# Substitutions in a nanobody against Antigen 43

The target is a truncated form of Antigen 43 from Escherichia coli.

Target sequence: MNTTLDNRGEQWVHGGGKAAGTIINQDGYQTIKHGGLATGTIVNTGAEGGPESENVSSGQMVGGTAESTTINKNGRQVIWSSGMARDTLIYAGGDQTVHGEAHNTRLEGGNQYVHNGGTATETLINRDGWQVIKEGGTCRAYHHQPERKAAGECRR

Starting nanobody sequence: QVQLVESGGGLVQAGGSLRLSCAASGRISRIIYMGWFRQAPGKEREFVAVVDTGDGFADYAHSVKGRFTISRDNAKNTVYLQMNSLKPEDTAVYYCAVYVFDRSRGFREYWGQGTQVTVSS

Co-folded model of the target and the binder:
């Protein structure tokens, strides 16, 4: 069930399809189409490319559902308007772009960008992580644990 | 290596329509997604719409859903944005974006130079 995408590999998860434990290395990408599900994907460092206008990253493109994705340095998760990601873990140098829904994202130095129409719920922001709520983006910080006073914060 | 040329922008009255097109040329292996973003003066670039070139599934920003339609012609490597019921808030430079994959360069995104859309009240 585990798949490793080395040397610019690609994986497509079609509607009704499932992938588990995919590892994306070196400019590879995974596309989760509507109705597809990927769990436990690890997005590792991509190679740096040309000018800034030609951004390069190892990436997960989410039109369906992504669960428990880990985004490492220079990795990127993009959640389209129909997509949803839950329990994403993002380390320094990685980022998440939210046009759809992101639930329970944990920023361990990584960044989350919530765009117009996007919603981020229960984002936990640890040291050096950054949540950016753009015009029209929605952040719902939510915490319901009596013994813990601080919930994730919506920051601009 | 990949060139994107937008066209179809212009000045239009509120309630009117415009159709943008963007043709990709150059060294193109496989286009995965084509899309549109826009940037109004003093604002950051924002997502408008994207289409999956394989199955044609389209996704839209909430602010344009129901008014804008994205489509593509894979044979011409061209993406279109039909913009109906235009509002002054739609005034922006519209940028084409193309997401490409090939084994020599991996996953890449490319941007056009933009076309101005101005909606007057």
């Amino acid at each position: 069930m585990n798949t490793t995408l080395d040397n610019r590999g690609e994986q497509w998860v079609h509607g009704g399809g499932k992938a588990a434990g995919t590892i994306i290395n070196q400019d590879g990408y995974q596309t989760i189409k509507h109705g597809g599900l990927a769990t436990g994907t690890i997005v590792n460092t991509g190679a740096e490319g040309g000018p800034e206008s030609e951004n390069v990253s190892s990436g997960q493109m989410v039109g369906g559902t992504a669960e428990s994705t880990t985004i490492n340095k220079n990795g990127r998760q993009v959640i389209w308007s129909s997509g949803m990601a839950r329990d994403t873990l993002i380390y320094a140098g990685g980022d998440q772009t939210v046009h759809g829904e992101a639930h329970n994202t944990r920023l361990e130095g990584g960044n989350q960008y919530v765009h117009n129409g996007g919603t981020a719920t229960e984002t936990l922001i640890n040291r050096d992580g950054w949540q950016v709520i753009k015009e029209g983006g929605t952040c719902r910080a939510y915490h319901h644990q009596p013994e813990r006073k601080a919930a994730g914060e919506c920051r601009r | 290596q990949v060139q994107l040329v937008e066209s179809g922008g212009g000045l239009v009255q509120a309630g009117g329509s415009l159709r943008l097109s963007c043709a990709a040329s150059g060294r193109i292996s496989r286009i995965i997604y084509m899309g549109w973003f826009r940037q109004a003066p003093g604002k950051e670039r924002e997502f408008v719409a994207v289409v999956d070139t394989g199955d044609g599934f389209a996704d839209y920003a909430h602010s344009v859903k129901g008014r804008f339609t994205i489509s593509r012609d894979n044979a011409k490597n061209t993406v279109y944005l039909q913009m109906n019921s235009l509002k002054p808030e739609d005034t922006a430079v519209y940028y084409c974006a193309v997401y490409v994959f090939d084994r020599s360069r991996g996953f890449r995104e490319y941007w056009g130079q933009g076309t101005q859309v101005t909606v007057s009240s």

No experiments stand behind these structures or binding outcomes; all are computed predictions.

## 1. Binder positions 30 and 55

With serine in place of Arg30 and threonine in place of Asp55, the mutant is a weaker predicted binder than the starting design, which is kept. Arg30 forms a salt bridge with target Glu10, while Asp55 only grazes target Lys33. The mutant cannot be placed reliably, so blaming the lost positive charge is an inference.

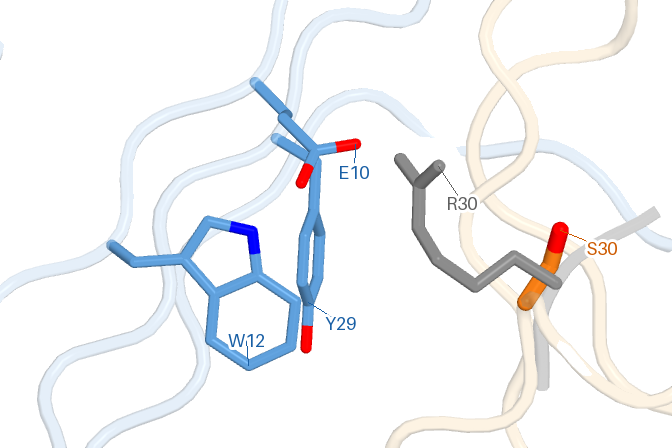
Serine (orange) in place of binder Arg30 (gray), with target Glu10, Trp12 and Tyr29 (blue). Here and below, any dashes link polar atoms that lie close in one sampled model; a bond that most other predictions lack is treated as absent in the text.

## 2. Binder positions 29 and 54

Glycine in place of Ser29, with glutamate in place of Gly54, seems to enhance predicted affinity greatly. Position 29 makes no lasting contact either way. Gly54 hardly reaches target Lys33, but the longer, acidic glutamate forms a salt bridge with it and rests against target Trp12, plausibly explaining the gain. Binder Tyr33 also gains a hydrogen bond to target Thr31. Both substitutions carry forward.

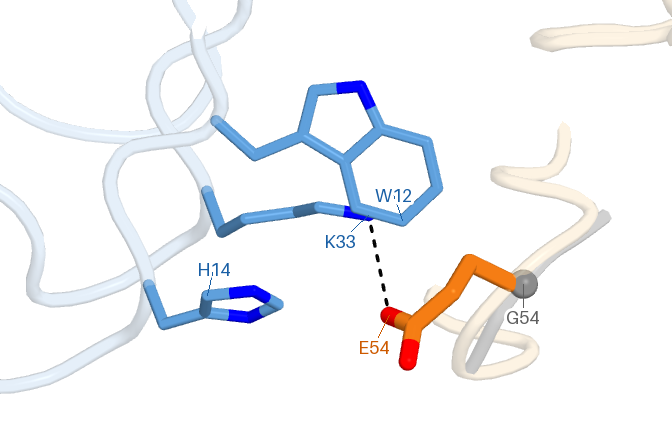
Glutamate in place of binder Gly54, with target Trp12, His14 and Lys33.

## 3. Binder positions 33, 99 and 107

With aspartate in place of Tyr33, glutamine in place of Tyr99 and aspartate in place of Phe107, the complex shows severely impaired modelled binding against the best design so far. The three original rings cover target Tyr29, Thr31, Met61 and Trp80. Smaller polar groups probably suit this largely nonpolar surface poorly, and the nanobody shifts to a different pose. The mutant is dropped.

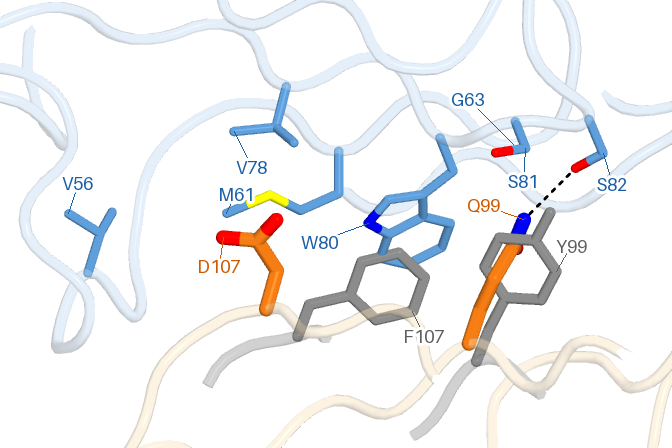
Aspartate in place of Phe107 and glutamine in place of Tyr99, the old binder overlaid on the new pose, with target Val56, Met61, Trp80 and Ser82.

## 4. Binder positions 32 and 57

With leucine in place of Ile32 and tyrosine in place of Phe57, computed affinity falls far below that of the best design so far. Leucine still meets target Tyr29. Tyrosine adds a hydrogen bond to target His34 but leaves target Ser82, and binder Tyr33 loses its bond to target Thr31. With other hydrogen bonds gained, the contacts hardly explain so large a decline. Neither substitution stays.

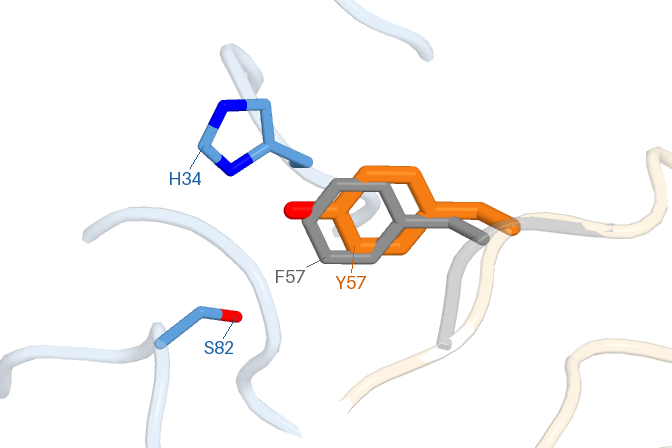
Tyrosine in place of binder Phe57, with target His34 and Ser82.

## 5. Binder positions 55 and 110

By the model's reckoning, histidine in place of Asp55 with leucine in place of Tyr110 makes a weaker binder than the best design so far. Both original residues only brush the target, suggesting an indirect cost: binder Glu54 trades its salt bridge with target Lys33 for a hydrogen bond to target His14. The pair is discarded.

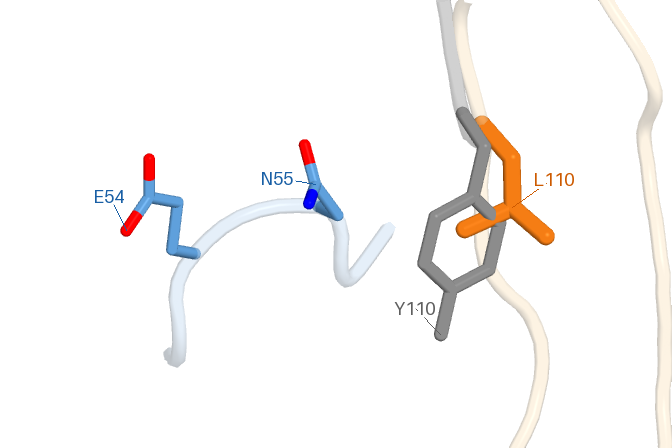
Leucine in place of binder Tyr110, with target Glu54 and Asn55.

## 6. Binder positions 101 and 105

The mutant with lysine in place of Phe101 and tyrosine in place of Arg105, set against the best design so far, is a much weaker predicted binder. Phe101 lies across target Arg8, Gly9, Glu10 and Tyr29, whereas Arg105 is peripheral. A flexible, charged chain probably cannot replace that flat ring, though no dependable structure emerges. Neither substitution is kept.

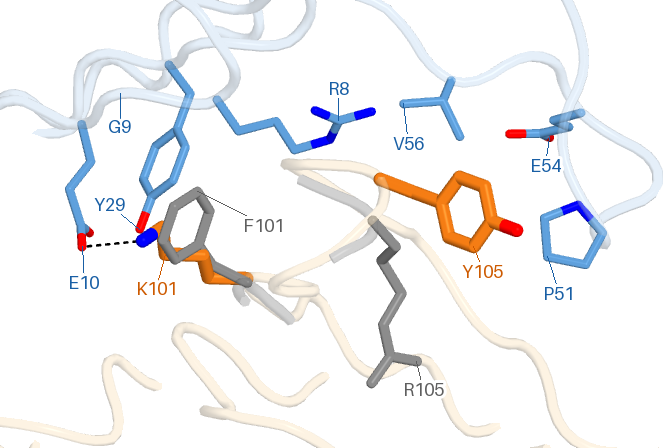
Lysine in place of binder Phe101 and tyrosine in place of Arg105, with target Arg8, Gly9, Glu10 and Tyr29.

## 7. Binder positions 100 and 109

Threonine in place of Val100, with arginine in place of Glu109, appears to raise predicted affinity. Neither residue at position 100 holds a contact. Arginine gives up glutamate's salt bridge to target Arg76 and puts a like charge nearby. However, it hydrogen-bonds to the backbone of target Pro51 and Ser53 and leans on target Glu52 and Val56, which may outweigh the repulsion. This becomes the best design so far.

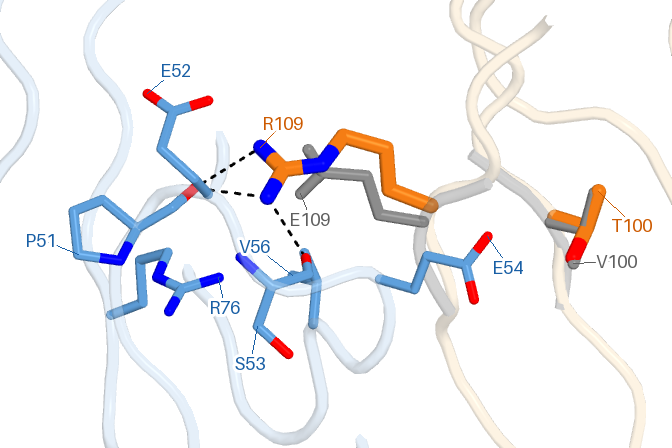
Arginine in place of binder Glu109 and threonine in place of Val100, with target Pro51, Glu52, Ser53, Val56 and Arg76.

## 8. Binder positions 99 and 109

With lysine in place of Tyr99 and tyrosine in place of Arg109, the complex shows greatly impaired predicted binding. The substitutions remove a ring lying against target Met61 and Trp80, along with the arginine that bonds to the target backbone. Either loss could matter, and the mutant's placement is uncertain. The best design so far stands.

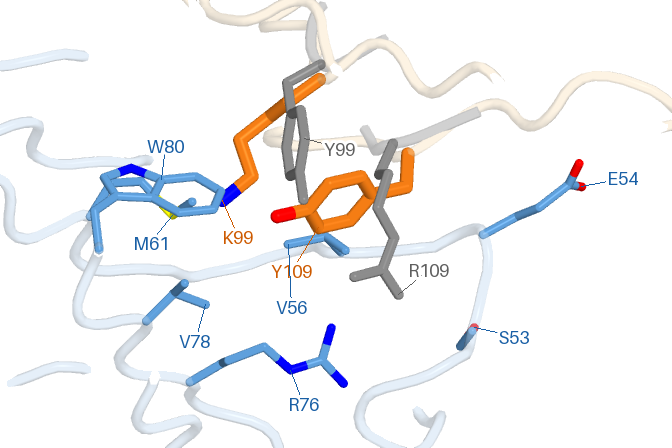
Tyrosine in place of binder Arg109 and lysine in place of Tyr99, overlaid on the earlier pose, with target Ser53, Met61, Arg76 and Trp80.

## 9. Binder positions 59, 104 and 110

With tyrosine in place of Asp59, valine in place of Ser104 and tryptophan in place of Tyr110, computed affinity improves over the best design so far. Position 59 gives up hydrogen bonds to target Ser82 and sets a ring against target Gly63 and Trp80, perhaps burying more nonpolar surface. Position 104 keeps its backbone hydrogen bond to target Arg8, and Trp110 makes no persistent contact. All three carry forward, their separate contributions unknown.

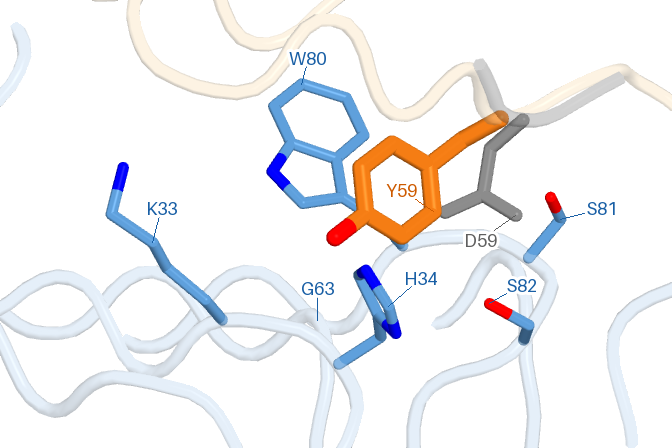
Tyrosine in place of binder Asp59, with target Gly63, Trp80, Ser81 and Ser82.

## 10. Binder positions 101 and 103

As modelled, isoleucine in place of Phe101 with phenylalanine in place of Arg103 gives a far weaker binder than the best design so far. Isoleucine retains target Tyr29 but loses target Arg8, Gly9 and Glu10, and binder Tyr33 loses its bond to target Thr31. A backbone hydrogen bond from Phe103 to target Arg8 apparently cannot compensate. The mutant is set aside.

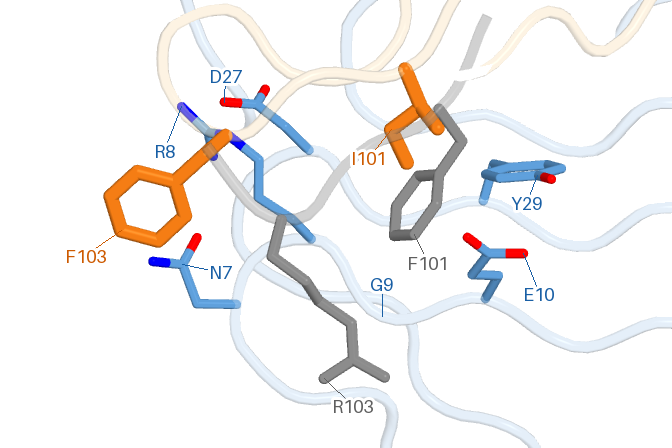
Isoleucine in place of binder Phe101 and phenylalanine in place of Arg103, with target Arg8, Gly9, Glu10 and Tyr29.

## 11. Binder positions 99 and 107

The mutant with phenylalanine in place of Tyr99 and tryptophan in place of Phe107 is a much weaker predicted binder than the best design so far. Phe99 still meets target Trp80. The bulkier Trp107 keeps target Tyr29 and Met61 but loses the backbone hydrogen bond with target Asp27, while binder Tyr33 switches its hydrogen bond from target Thr31 to Trp80. Aromatic character alone seems insufficient, and both substitutions are dropped.

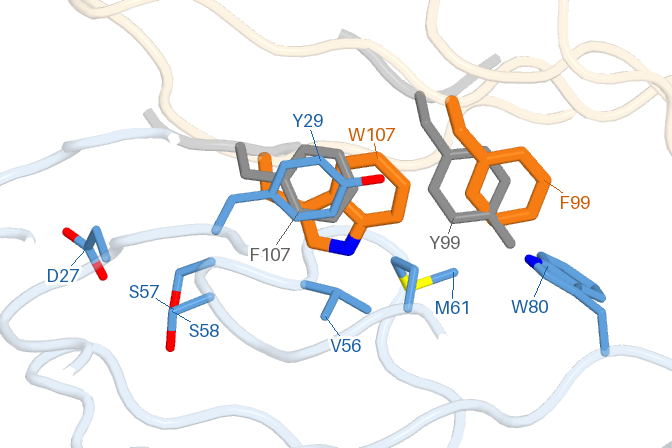
Tryptophan in place of binder Phe107 and phenylalanine in place of Tyr99, with target Asp27, Tyr29, Met61 and Trp80.

## 12. Binder positions 55 and 106

Glutamine in place of Asp55, with aspartate in place of Gly106, seems to diminish predicted affinity sharply. Asp55 skims target Lys33, and Gly106 skims target Arg8 and Asp27. The new aspartate might repel target Asp27 or strain its own loop, but without a trustworthy pose this is conjecture. Neither substitution stays.

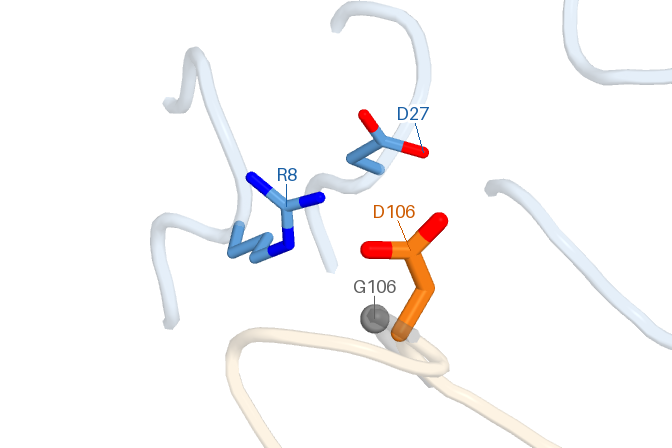
Aspartate in place of binder Gly106, with target Arg8 and Asp27.

## 13. Binder positions 50 and 101

With phenylalanine in place of Val50 and isoleucine in place of Phe101, the complex shows much poorer modelled binding and no reliable arrangement. Val50 sits against target Trp80, where a ring may be too bulky. Both mutants carrying Ile101 fare badly, suggesting that phenylalanine's broad contact matters, although neither isolates it. The best design so far is retained.

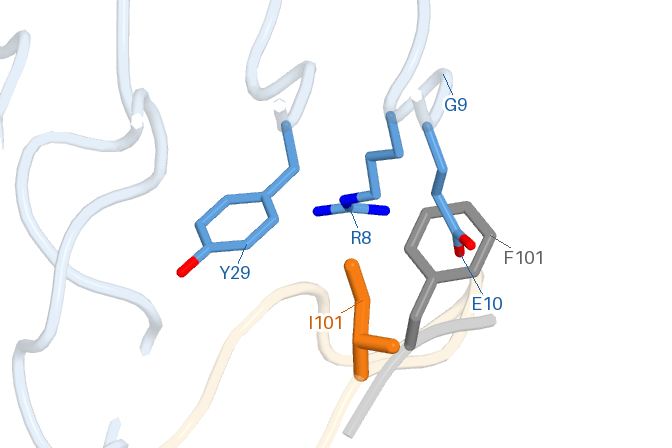
Isoleucine in place of binder Phe101, with target Arg8, Gly9, Glu10 and Tyr29.

## 14. Binder positions 30, 59 and 107

With tyrosine in place of Arg30, histidine in place of Tyr59 and proline in place of Phe107, computed affinity declines steeply from the best design so far. His59 adds a hydrogen bond to target Ser82, but Tyr30 exchanges the salt bridge with target Glu10 for contact with target Trp12. Proline, which lacks an amide hydrogen, loses the backbone bond with target Asp27 and contact with target Met61. These losses probably dominate, and the mutant is discarded.

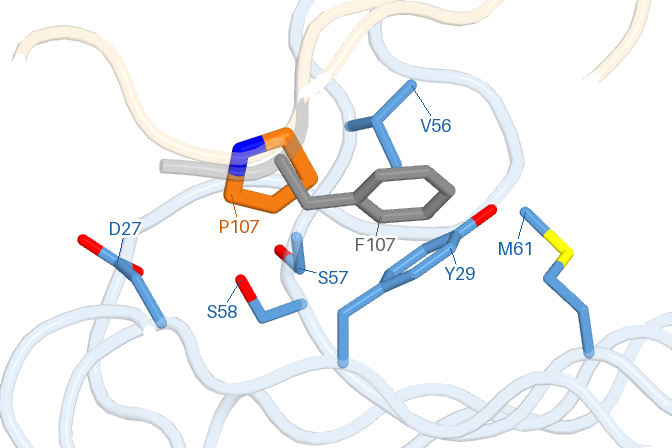
Proline in place of binder Phe107, with target Asp27, Tyr29, Ser58 and Met61.

## 15. Binder positions 33 and 57

By the model's reckoning, phenylalanine in place of Tyr33 with leucine in place of Phe57 yields a weaker binder than the best design so far. Phe33 still touches target Met61 and Trp80 but lacks the hydroxyl that bonds to target Thr31. Leu57 still touches target His34, though without a ring. Either difference could be responsible, and neither substitution is kept.

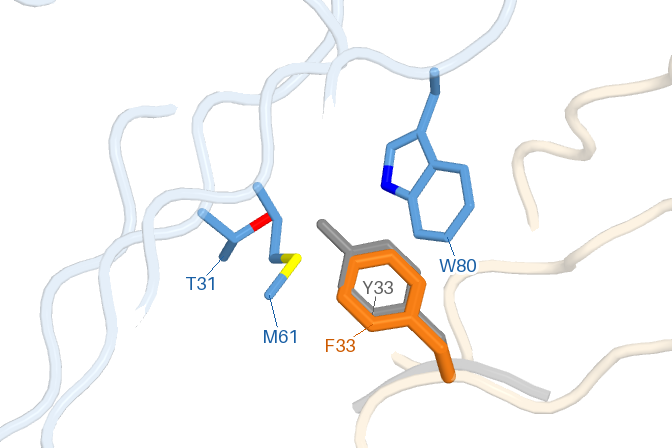
Phenylalanine in place of binder Tyr33, with target Thr31, Met61 and Trp80.

## What this target wants from a binder

The best design overall is mutant 9, predicted to bind far better than the start. It carries Gly29, Glu54, Tyr59, Thr100, Val104, Arg109 and Trp110.

Final sequence: QVQLVESGGGLVQAGGSLRLSCAASGRIGRIIYMGWFRQAPGKEREFVAVVDTEDGFAYYAHSVKGRFTISRDNAKNTVYLQMNSLKPEDTAVYYCAVYTFDRVRGFRRWWGQGTQVTVSS

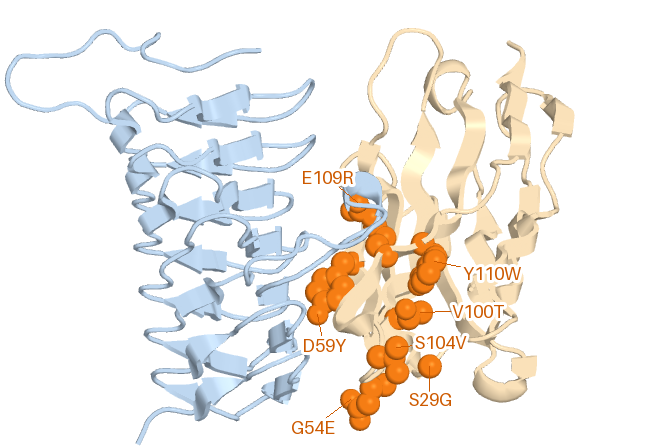
The final complex, with the target pale blue, the binder pale orange and side chains that differ from the start as orange spheres.

The predictions favor an aromatic core. Binder Tyr33, Phe47, Tyr59 and Tyr99 join the compact Val50 around target Trp80, binder Phe101 and Phe107 cover target Tyr29, and binder Phe57 meets target His34. Hydrogen bonds from binder Tyr33 to target Thr31, and between the backbones of binder Phe107 and target Asp27, disappear in several poorer mutants.

Around this core, the predictions favor complementary charges: binder Arg30 with target Glu10, binder Asp52 and Glu54 with target Lys33, and the binder's unvaried Lys43 and Glu44 with target Glu135 and Lys134. Binder Arg109 is less certain, since in the final complex it retains only its closeness to the like-charged target Arg76.

Because substitutions always come in groups, these preferences are inferences. The predictions argue against charged or aliphatic replacements for the core rings, extra bulk at binder positions 50, 106 and 107, and loss of the salt bridges to target Glu10 and Lys33.